Student: The target is ubiquitin-fold modifier-conjugating enzyme 1, and the binder is a nanobody. Where do they meet?

Target sequence: MTEGWDTGTKETVRKIPLLSINEGPRDKELWEKRLKEELQALIKYIQINKGTDSDWFTITSNKDGTHWSGKCWYVHELIKYEFDFEFDIPATYPTTAPEIKIPSLDGKTAKMYRGGAICLTVHFKPLWAKNSPRFGIGHAMCLGLAPWMAAEIPHMVDNGVISNDS

Starting nanobody: QVQLVETGGGLVQPGGSLRLSCTASGFTFSDSVLHWVRQAPGKGLEWLSGIGLGNRLRFYADSVKGRFTISRDNAKNTLYLQMNSLQPDDTAVYFCAKSEGLFAIDEFDYWGQGTQVTVSS

Modelled complex:
Amino acid sequence: MTEGWDTGTKETVRKIPLLSINEGPRDKELWEKRLKEELQALIKYIQINKGTDSDWFTITSNKDGTHWSGKCWYVHELIKYEFDFEFDIPATYPTTAPEIKIPSLDGKTAKMYRGGAICLTVHFKPLWAKNSPRFGIGHAMCLGLAPWMAAEIPHMVDNGVISNDS
Amino acid sequence: QVQLVETGGGLVQPGGSLRLSCTASGFTFSDSVLHWVRQAPGKGLEWLSGIGLGNRLRFYADSVKGRFTISRDNAKNTLYLQMNSLQPDDTAVYFCAKSEGLFAIDEFDYWGQGTQVTVSS
């Protein structure tokens, strides 16, 4: 259930394809099958975002799909704030959700662990656990990173912790 | 010098089929992720399909899923797009492109000159 998320996020996440392969990088054969599901779900999510003028991130991976990185944007009071993000696929994926890092924000909010790992323990991680293996990277972007930015970036800007001149 | 050259475009009637080819040189083909994109007249680029380093990992946009099939022949340094059940709104210039990682549908390192596909009765 997505009761902790706004209506737009709930509507968007329903359009992201659910995944089925319950294996991560430890099983090379099944990992390729899981990656196909991951890429299809991500493609769909990105196309939805472009179609609704909500194009807020780019993402890429290494060649075996175990390290992911990208750029993300948040618009606050007509100013666009840009951040680099990254994560590794954990060894116990998809049981364990990825830990998304925004290294440039390390130490700038209480909702972050050392090294820039964003804190998603209240709503996202319990929901991930309920839905494993059906959630993937697209769901982590939609239900994790995007809502975290919406909650944290305005606060950090308004308190003078970050600016758009970086 | 990296080169990607698309061929196989042309005029086809609605419901028809075409097979596009993209021949590559100047890089290690078998080590590159490859894609097909298109641009209809007066429109932006539309990503259609991508393929991993072999023929097992293939992915498609919803607009072409079930009608188009991406494939590659690493021995011939050639990427293919089999297009079936073509409709007038498939009319566009079709490009092949390469990327560094499995997923990069917004930015490509290199892409070709394109081949025109026109679907018209």
């Amino acid at each position: 259930m997505t009761e902790g998320w706004d209506t737009g996020t709930k509507e968007t996440v329903r359009k992201i394809p659910l995944l089925s392969i319950n294996e991560g990088p430890r099983d090379k054969e099944l990992w390729e099958k899981r990656l196909k599901e991951e890429l299809q779900a991500l493609i769909k999510y990105i196309q939805i975002n472009k179609g609704t003028d909500s194009d807020w991130f780019t993402i890429t991976s290494n060649k075996d799909g175990t390290h992911w990185s990208g750029k993300c944007w948040y618009v606050h009071e007509l100013i666009k704030y840009e951040f680099d993000f990254e994560f590794d696929i954990p060894a116990t994926y998809p049981t364990t959700a990825p830990e998304i890092k925004i290294p440039s924000l390390d130490g700038k909010t209480a909702k972050m662990y050392r090294g820039g790992a964003i804190c998603l323990t209240v709503h996202f991680k319990p929901l991930w656990a309920k839905n494993s293996p059906r959630f993937g990277i697209g769901h982590a972007m939609c239900l994790g990173l995007a809502p975290w930015m919406a909650a944290e970036i305005p606060h950090m800007v308004d308190n003078g912790v970050i600016s758009n001149d970086s | 010098q990296v080169q990607l050259v698309e061929t196989g475009g042309g005029l086809v009637q609605p419901g028809g089929s075409l097979r596009l080819s993209c021949t590559a040189s100047g890089f290690t083909f078998s080590d590159s992720v490859l894609h097909w994109v298109r641009q209809a007249p007066g429109k932006g680029l539309e990503w259609l399909s991508g393929i991993g380093l072999g023929n097992r990992l293939r992915f498609y946009a919803d607009s072409v899923k079930g009608r188009f099939t991406i494939s590659r022949d690493n021995a011939k340094n050639t990427l293919y797009l089999q297009m079936n059940s073509l409709q007038p709104d498939d009319t566009a210039v079709y490009f092949c492109a390469k990327s560094e990682g499995l997923f990069a549908i917004d930015e490509f390192d290199y892409w070709g000159q394109g081949t025109q596909v026109t679907v018209s009765s």

Tutor: The site spans a helical stretch of the target from E29 to K50, strand residues I59 to S61, and the loop from N62 to G65. Numbering is sequential along each chain, without an antibody scheme. Every structure and outcome here is computed, and none is measured.

Student: How does the first trial, F59I/L102Q, compare with the start?

Tutor: It ranks far lower. Originally, F59 in CDR2 rests on target L39 and I43, while L102 in CDR3 meets target L35, L39 and K63. The variant has no reliable pose. Lost hydrophobic packing is a plausible cause, but neither swap can be singled out.

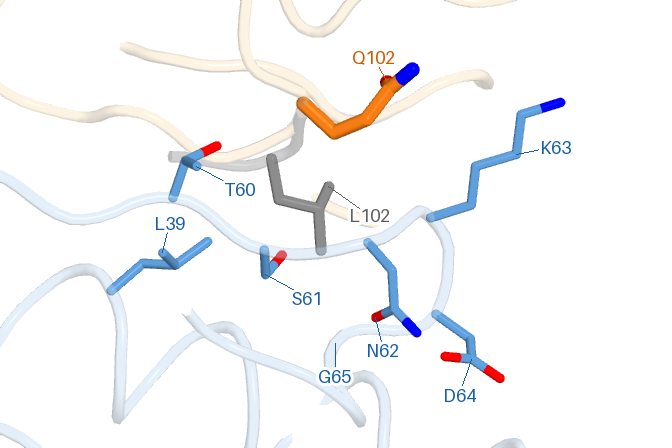
L102Q near target L39, S61 and K63, with the old side chain gray, the new one orange and target residues blue. Here and below, any dashes link polar atoms that lie close in one sampled model; the text goes by what most predictions agree on, which may be fewer bonds.

Student: What about D31W/E100L?

Tutor: That comes out far behind in the prediction. D31 in CDR1 has a backbone-mediated hydrogen bond with target K63, which E100 in CDR3 only grazes. With both acids made hydrophobic, the nanobody cannot be placed confidently. Perhaps negative charge suits that lysine's surroundings.

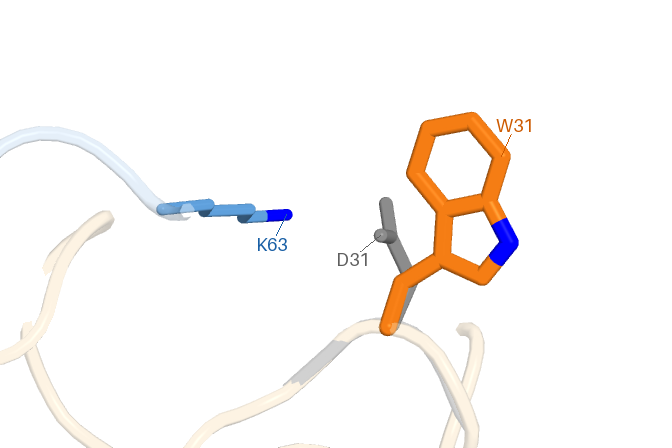
D31W beside target K63, laid onto the earlier pose.

Student: And F103L?

Tutor: It ranks far worse. F103 in CDR3 sits among target L39, L42, I43, I46, I59 and W68, with a backbone hydrogen bond to T60. The leucine variant's pose is uncertain, so this particular design may depend on the ring's broad reach.

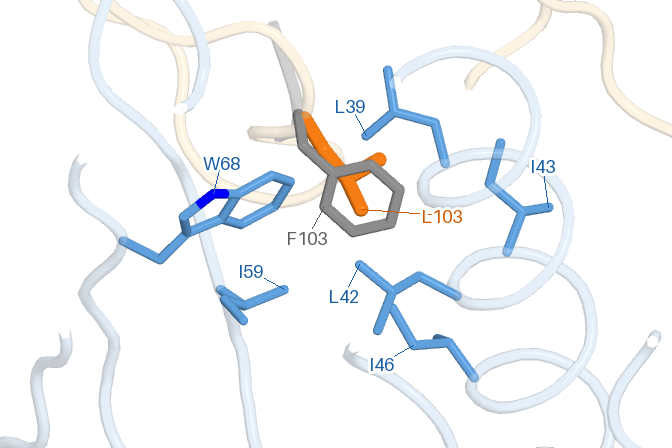
F103L among target L39, L42, I43, I46, I59 and W68.

Student: What does F59D do?

Tutor: Predicted affinity decreases sharply, and no dependable pose emerges. A short, charged side chain replaces the ring covering target L39 and I43. Aspartate is costly to take out of water and probably a poor partner for those hydrophobic residues.

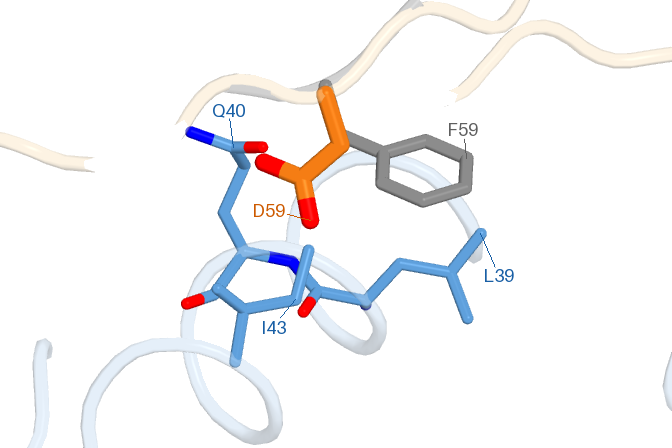
F59D near target L39, Q40 and I43, overlaid on the earlier pose.

Student: How does F59V/F103R fare?

Tutor: It is predicted to be severely damaging. Both rings that lie against target L39 and I43 are gone, and the new contacts are unresolved. Valine may be too short, or arginine too polar for that patch.

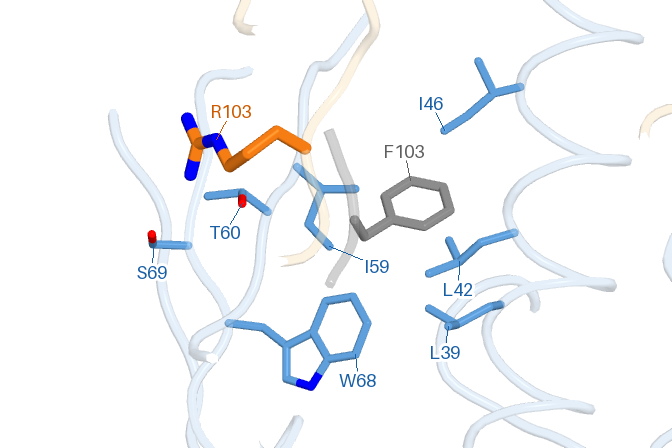
F103R near target L39, L42, I59 and W68, laid onto the earlier pose.

Student: What happens with F103W?

Tutor: It ranks much lower, without a trustworthy pose. Tryptophan is still aromatic, but its larger ring system may not fit where phenylalanine lies between the target's helix and strand. The start remains the working design.

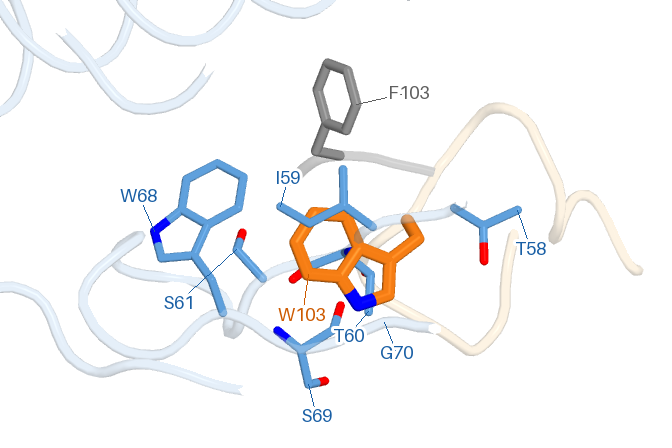
F103W near target I59, T60, S61 and W68, superimposed on the earlier pose.

Student: And I105L/E107K?

Tutor: This pair comes out ahead in the prediction and becomes the working design. In CDR3, I105 touches target I43, whereas L105 also reaches I46. E107 has no steady partner, but K107 leans on target T60. The added packing may outweigh the lost salt bridge between binder D106 and target K50, though the credit cannot be divided.

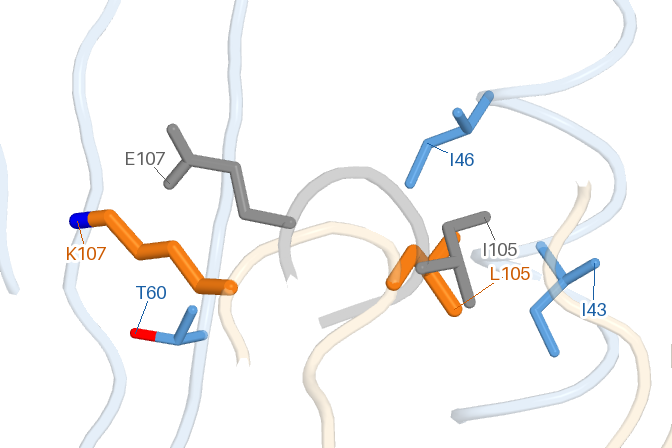
I105L/E107K with target I43, I46 and T60.

Student: From there, what does R56K/L105E give?

Tutor: A large decrease in predicted affinity. R56 in CDR2 lies against target E32 and forms a salt bridge with it, while binder L105 covers target I43 and I46. The variant's placement is uncertain. Lysine keeps the charge with different geometry, and glutamate brings charge to a hydrophobic surface, so either could hurt.

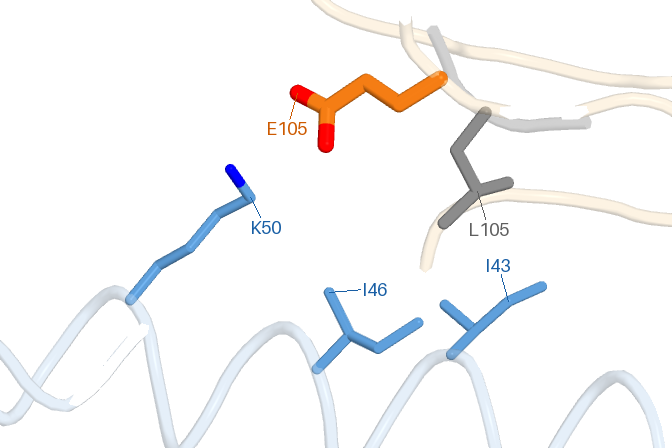
L105E near target I43, I46 and K50, laid onto the earlier pose.

Student: What about L105W?

Tutor: It ranks worse. W105 keeps target I43 and I46 and extends to Q47 and K50. However, binder L102 trades target L39 for D64, and binder F103 loses a backbone-to-backbone hydrogen bond with target S61. The extra bulk seems to unsettle the rest of CDR3, and L105 stays.

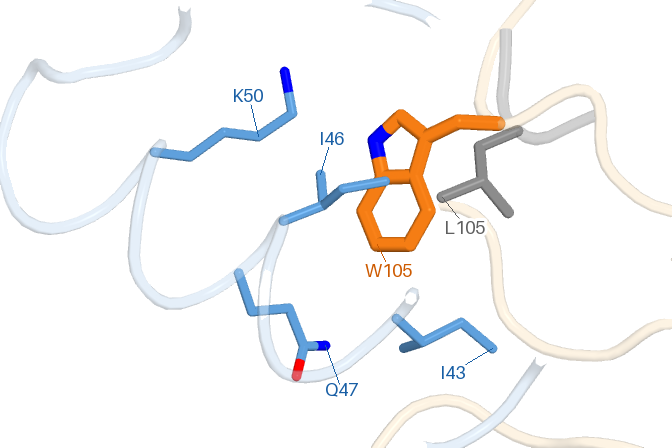
L105W with target I43, I46, Q47 and K50.

Student: How does the F103H/K107L trial go?

Tutor: It falls far behind in the prediction, with no convincing pose. The swaps replace the ring in the target's hydrophobic pocket and the lysine on target T60. Histidine's polarity may suit that pocket poorly, but K107L could contribute too.

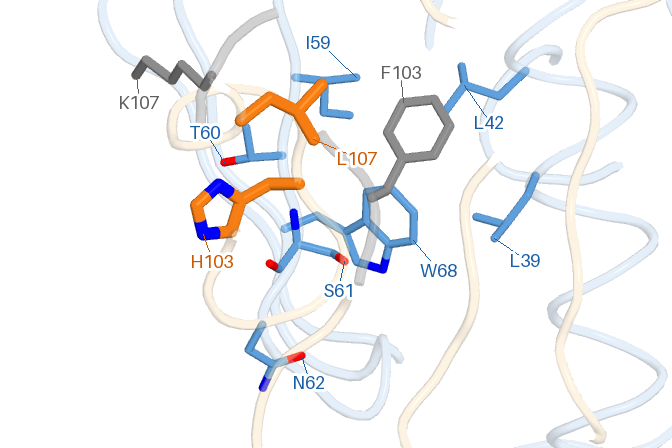
F103H/K107L near target L39, I59, T60 and W68, overlaid on the earlier pose.

Student: And L102F/A104S?

Tutor: That ranks far lower. Binder L102 fits against target L35, L39 and K63, and its backbone bonds to that of target N62. Binder A104 merely brushes target T60. The new arrangement is unresolved, so crowding by phenylalanine is only one possibility.

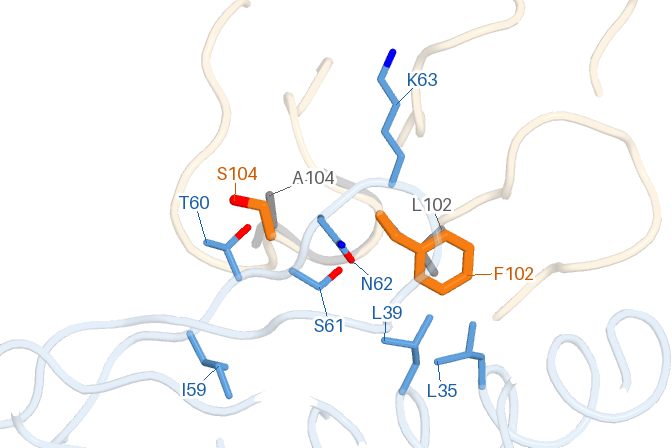
L102F/A104S near target L35, L39, T60, N62 and K63.

Student: What comes of R58E/F103L?

Tutor: Predicted affinity increases, and both swaps join the working design. Position 58 in CDR2 only skims target K36, before and after. L103 retains target L39, L42 and I43, gives up I46, I59 and W68, and shifts its backbone hydrogen bonding from S61 to T60. Binder L53 gains target E32 and D64, while binder L102 loses target L39 and the N62 bond, and binder L105 loses target I43.

F103L alone ranks far worse in the starting design, so context matters. Removing positive charge near target K36 may help, or L105 and K107 may let the loop accommodate leucine.

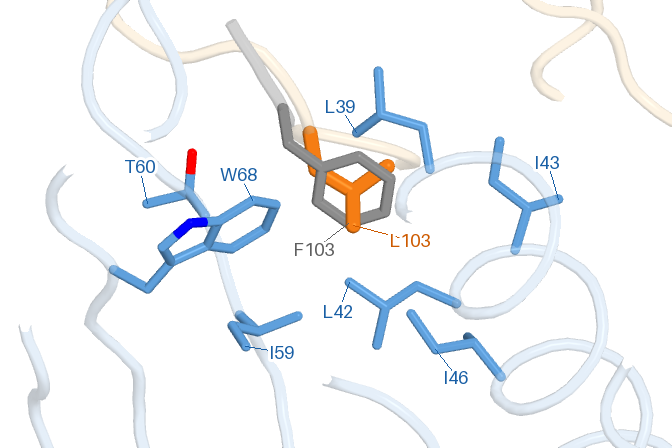
F103L among target L39, L42, I43, I46, I59, T60 and W68.

Student: What does L103S do?

Tutor: It is predicted to be highly damaging. S103 touches target T58 instead of L39, L42 and I43. Binder L102 leaves target L35 and K63, and binder D106 ends up near the like-charged target D55. Serine appears too small and polar to anchor the loop.

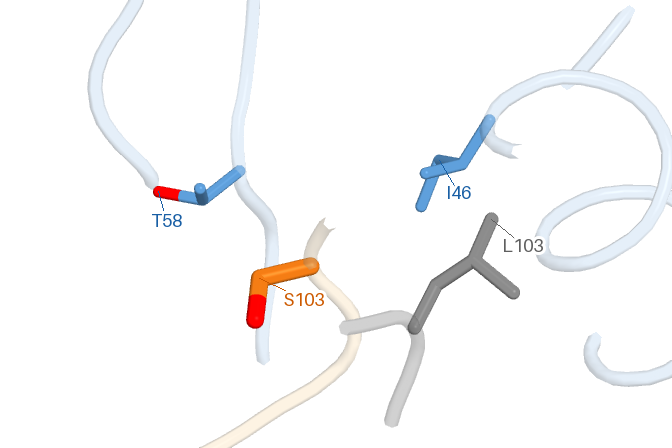
L103S with target I46 and T58, the old binder laid onto the new pose.

Student: And L102R?

Tutor: It ranks much worse and yields no reliable pose. L102 nestles against target L35 and K63, now pairing its backbone with target S61. Arginine probably fits that space badly, and its charge may be repelled by the lysine.

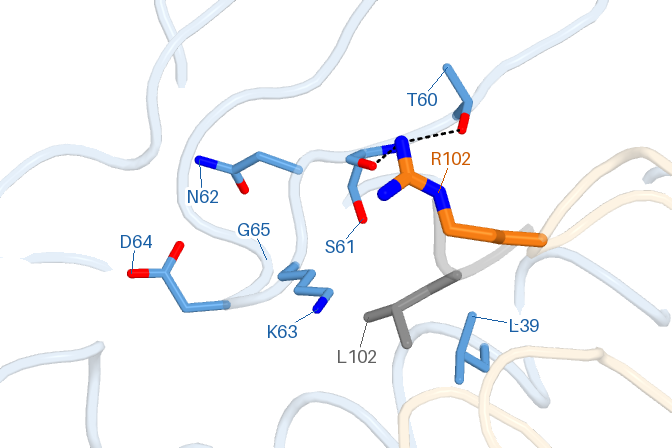
L102R near target L39, S61, K63 and D64.

Student: How about E58A?

Tutor: The swap is predicted to be advantageous and is carried forward. Like glutamate, alanine hardly reaches target K36, so local contacts do not explain the gain, and an acid is evidently unnecessary here. Elsewhere, binder L53 moves from target E32 and D64 to K63, and binder L103 picks up target I59, suggesting better seating.

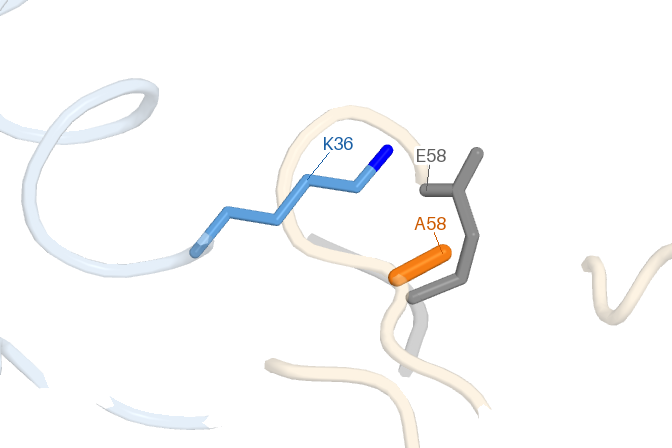
E58A beside target K36.

Student: What happens with R56H/F59N?

Tutor: Predicted affinity decreases steeply. Binder R56 forms salt bridges with target E29 and E32, and binder F59 covers target L39, Q40 and I43. The variant cannot be positioned confidently. Histidine is shorter and mostly neutral, and asparagine is small and polar, so both interactions may suffer.

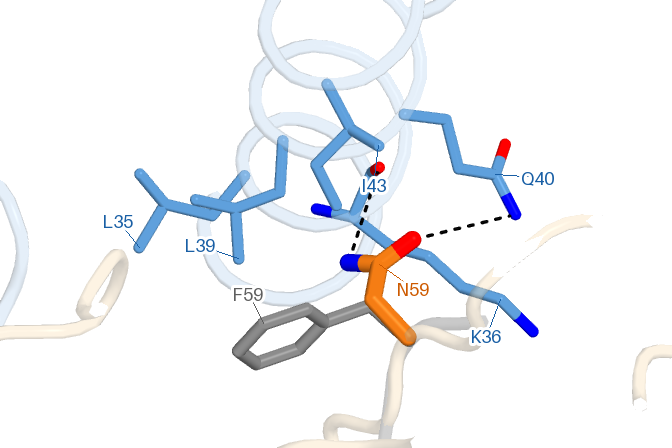
F59N near target L35, K36, L39, Q40 and I43.

Student: Which design ranks highest overall?

Tutor: The one carrying R58A/F103L/I105L/E107K, which ranks far better than the start and has a confidently predicted interface.

Its sequence: QVQLVETGGGLVQPGGSLRLSCTASGFTFSDSVLHWVRQAPGKGLEWLSGIGLGNRLAFYADSVKGRFTISRDNAKNTLYLQMNSLQPDDTAVYFCAKSEGLLALDKFDYWGQGTQVTVSS

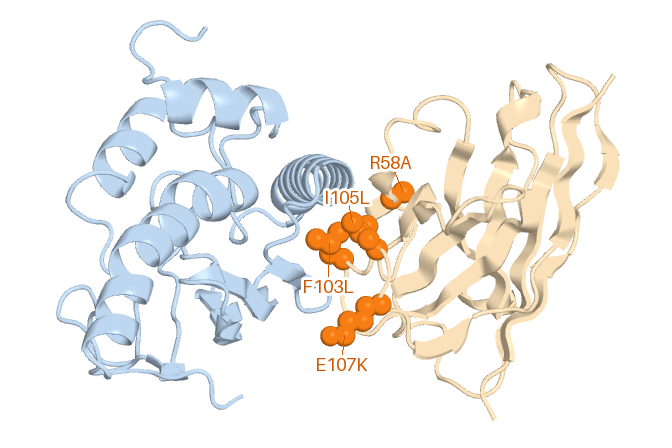
The whole complex, with the target pale blue, the binder pale orange and side chains that differ from the start as orange spheres.

Student: So what does this target want from a binder?

Tutor: The predictions favor hydrophobic cover over target L35, L39, L42, I43, I46 and I59, supplied by binder W47, L57, F59, L102, L103 and L105. They prefer phenylalanine at 59 and leucine at 102 and 105, while 103 takes phenylalanine or leucine depending on the surrounding sequence.

Around that core, the favored design pairs binder R56 with target E29 and E32, binder D106 with target K50, and binder D31 with target K63. It has a small, neutral residue at 58 and lysine at 107, whose separate effect is unknown. The predictions argue against polar or charged side chains in the core, and against tryptophan at 103 or 105, even where it touches more of the target.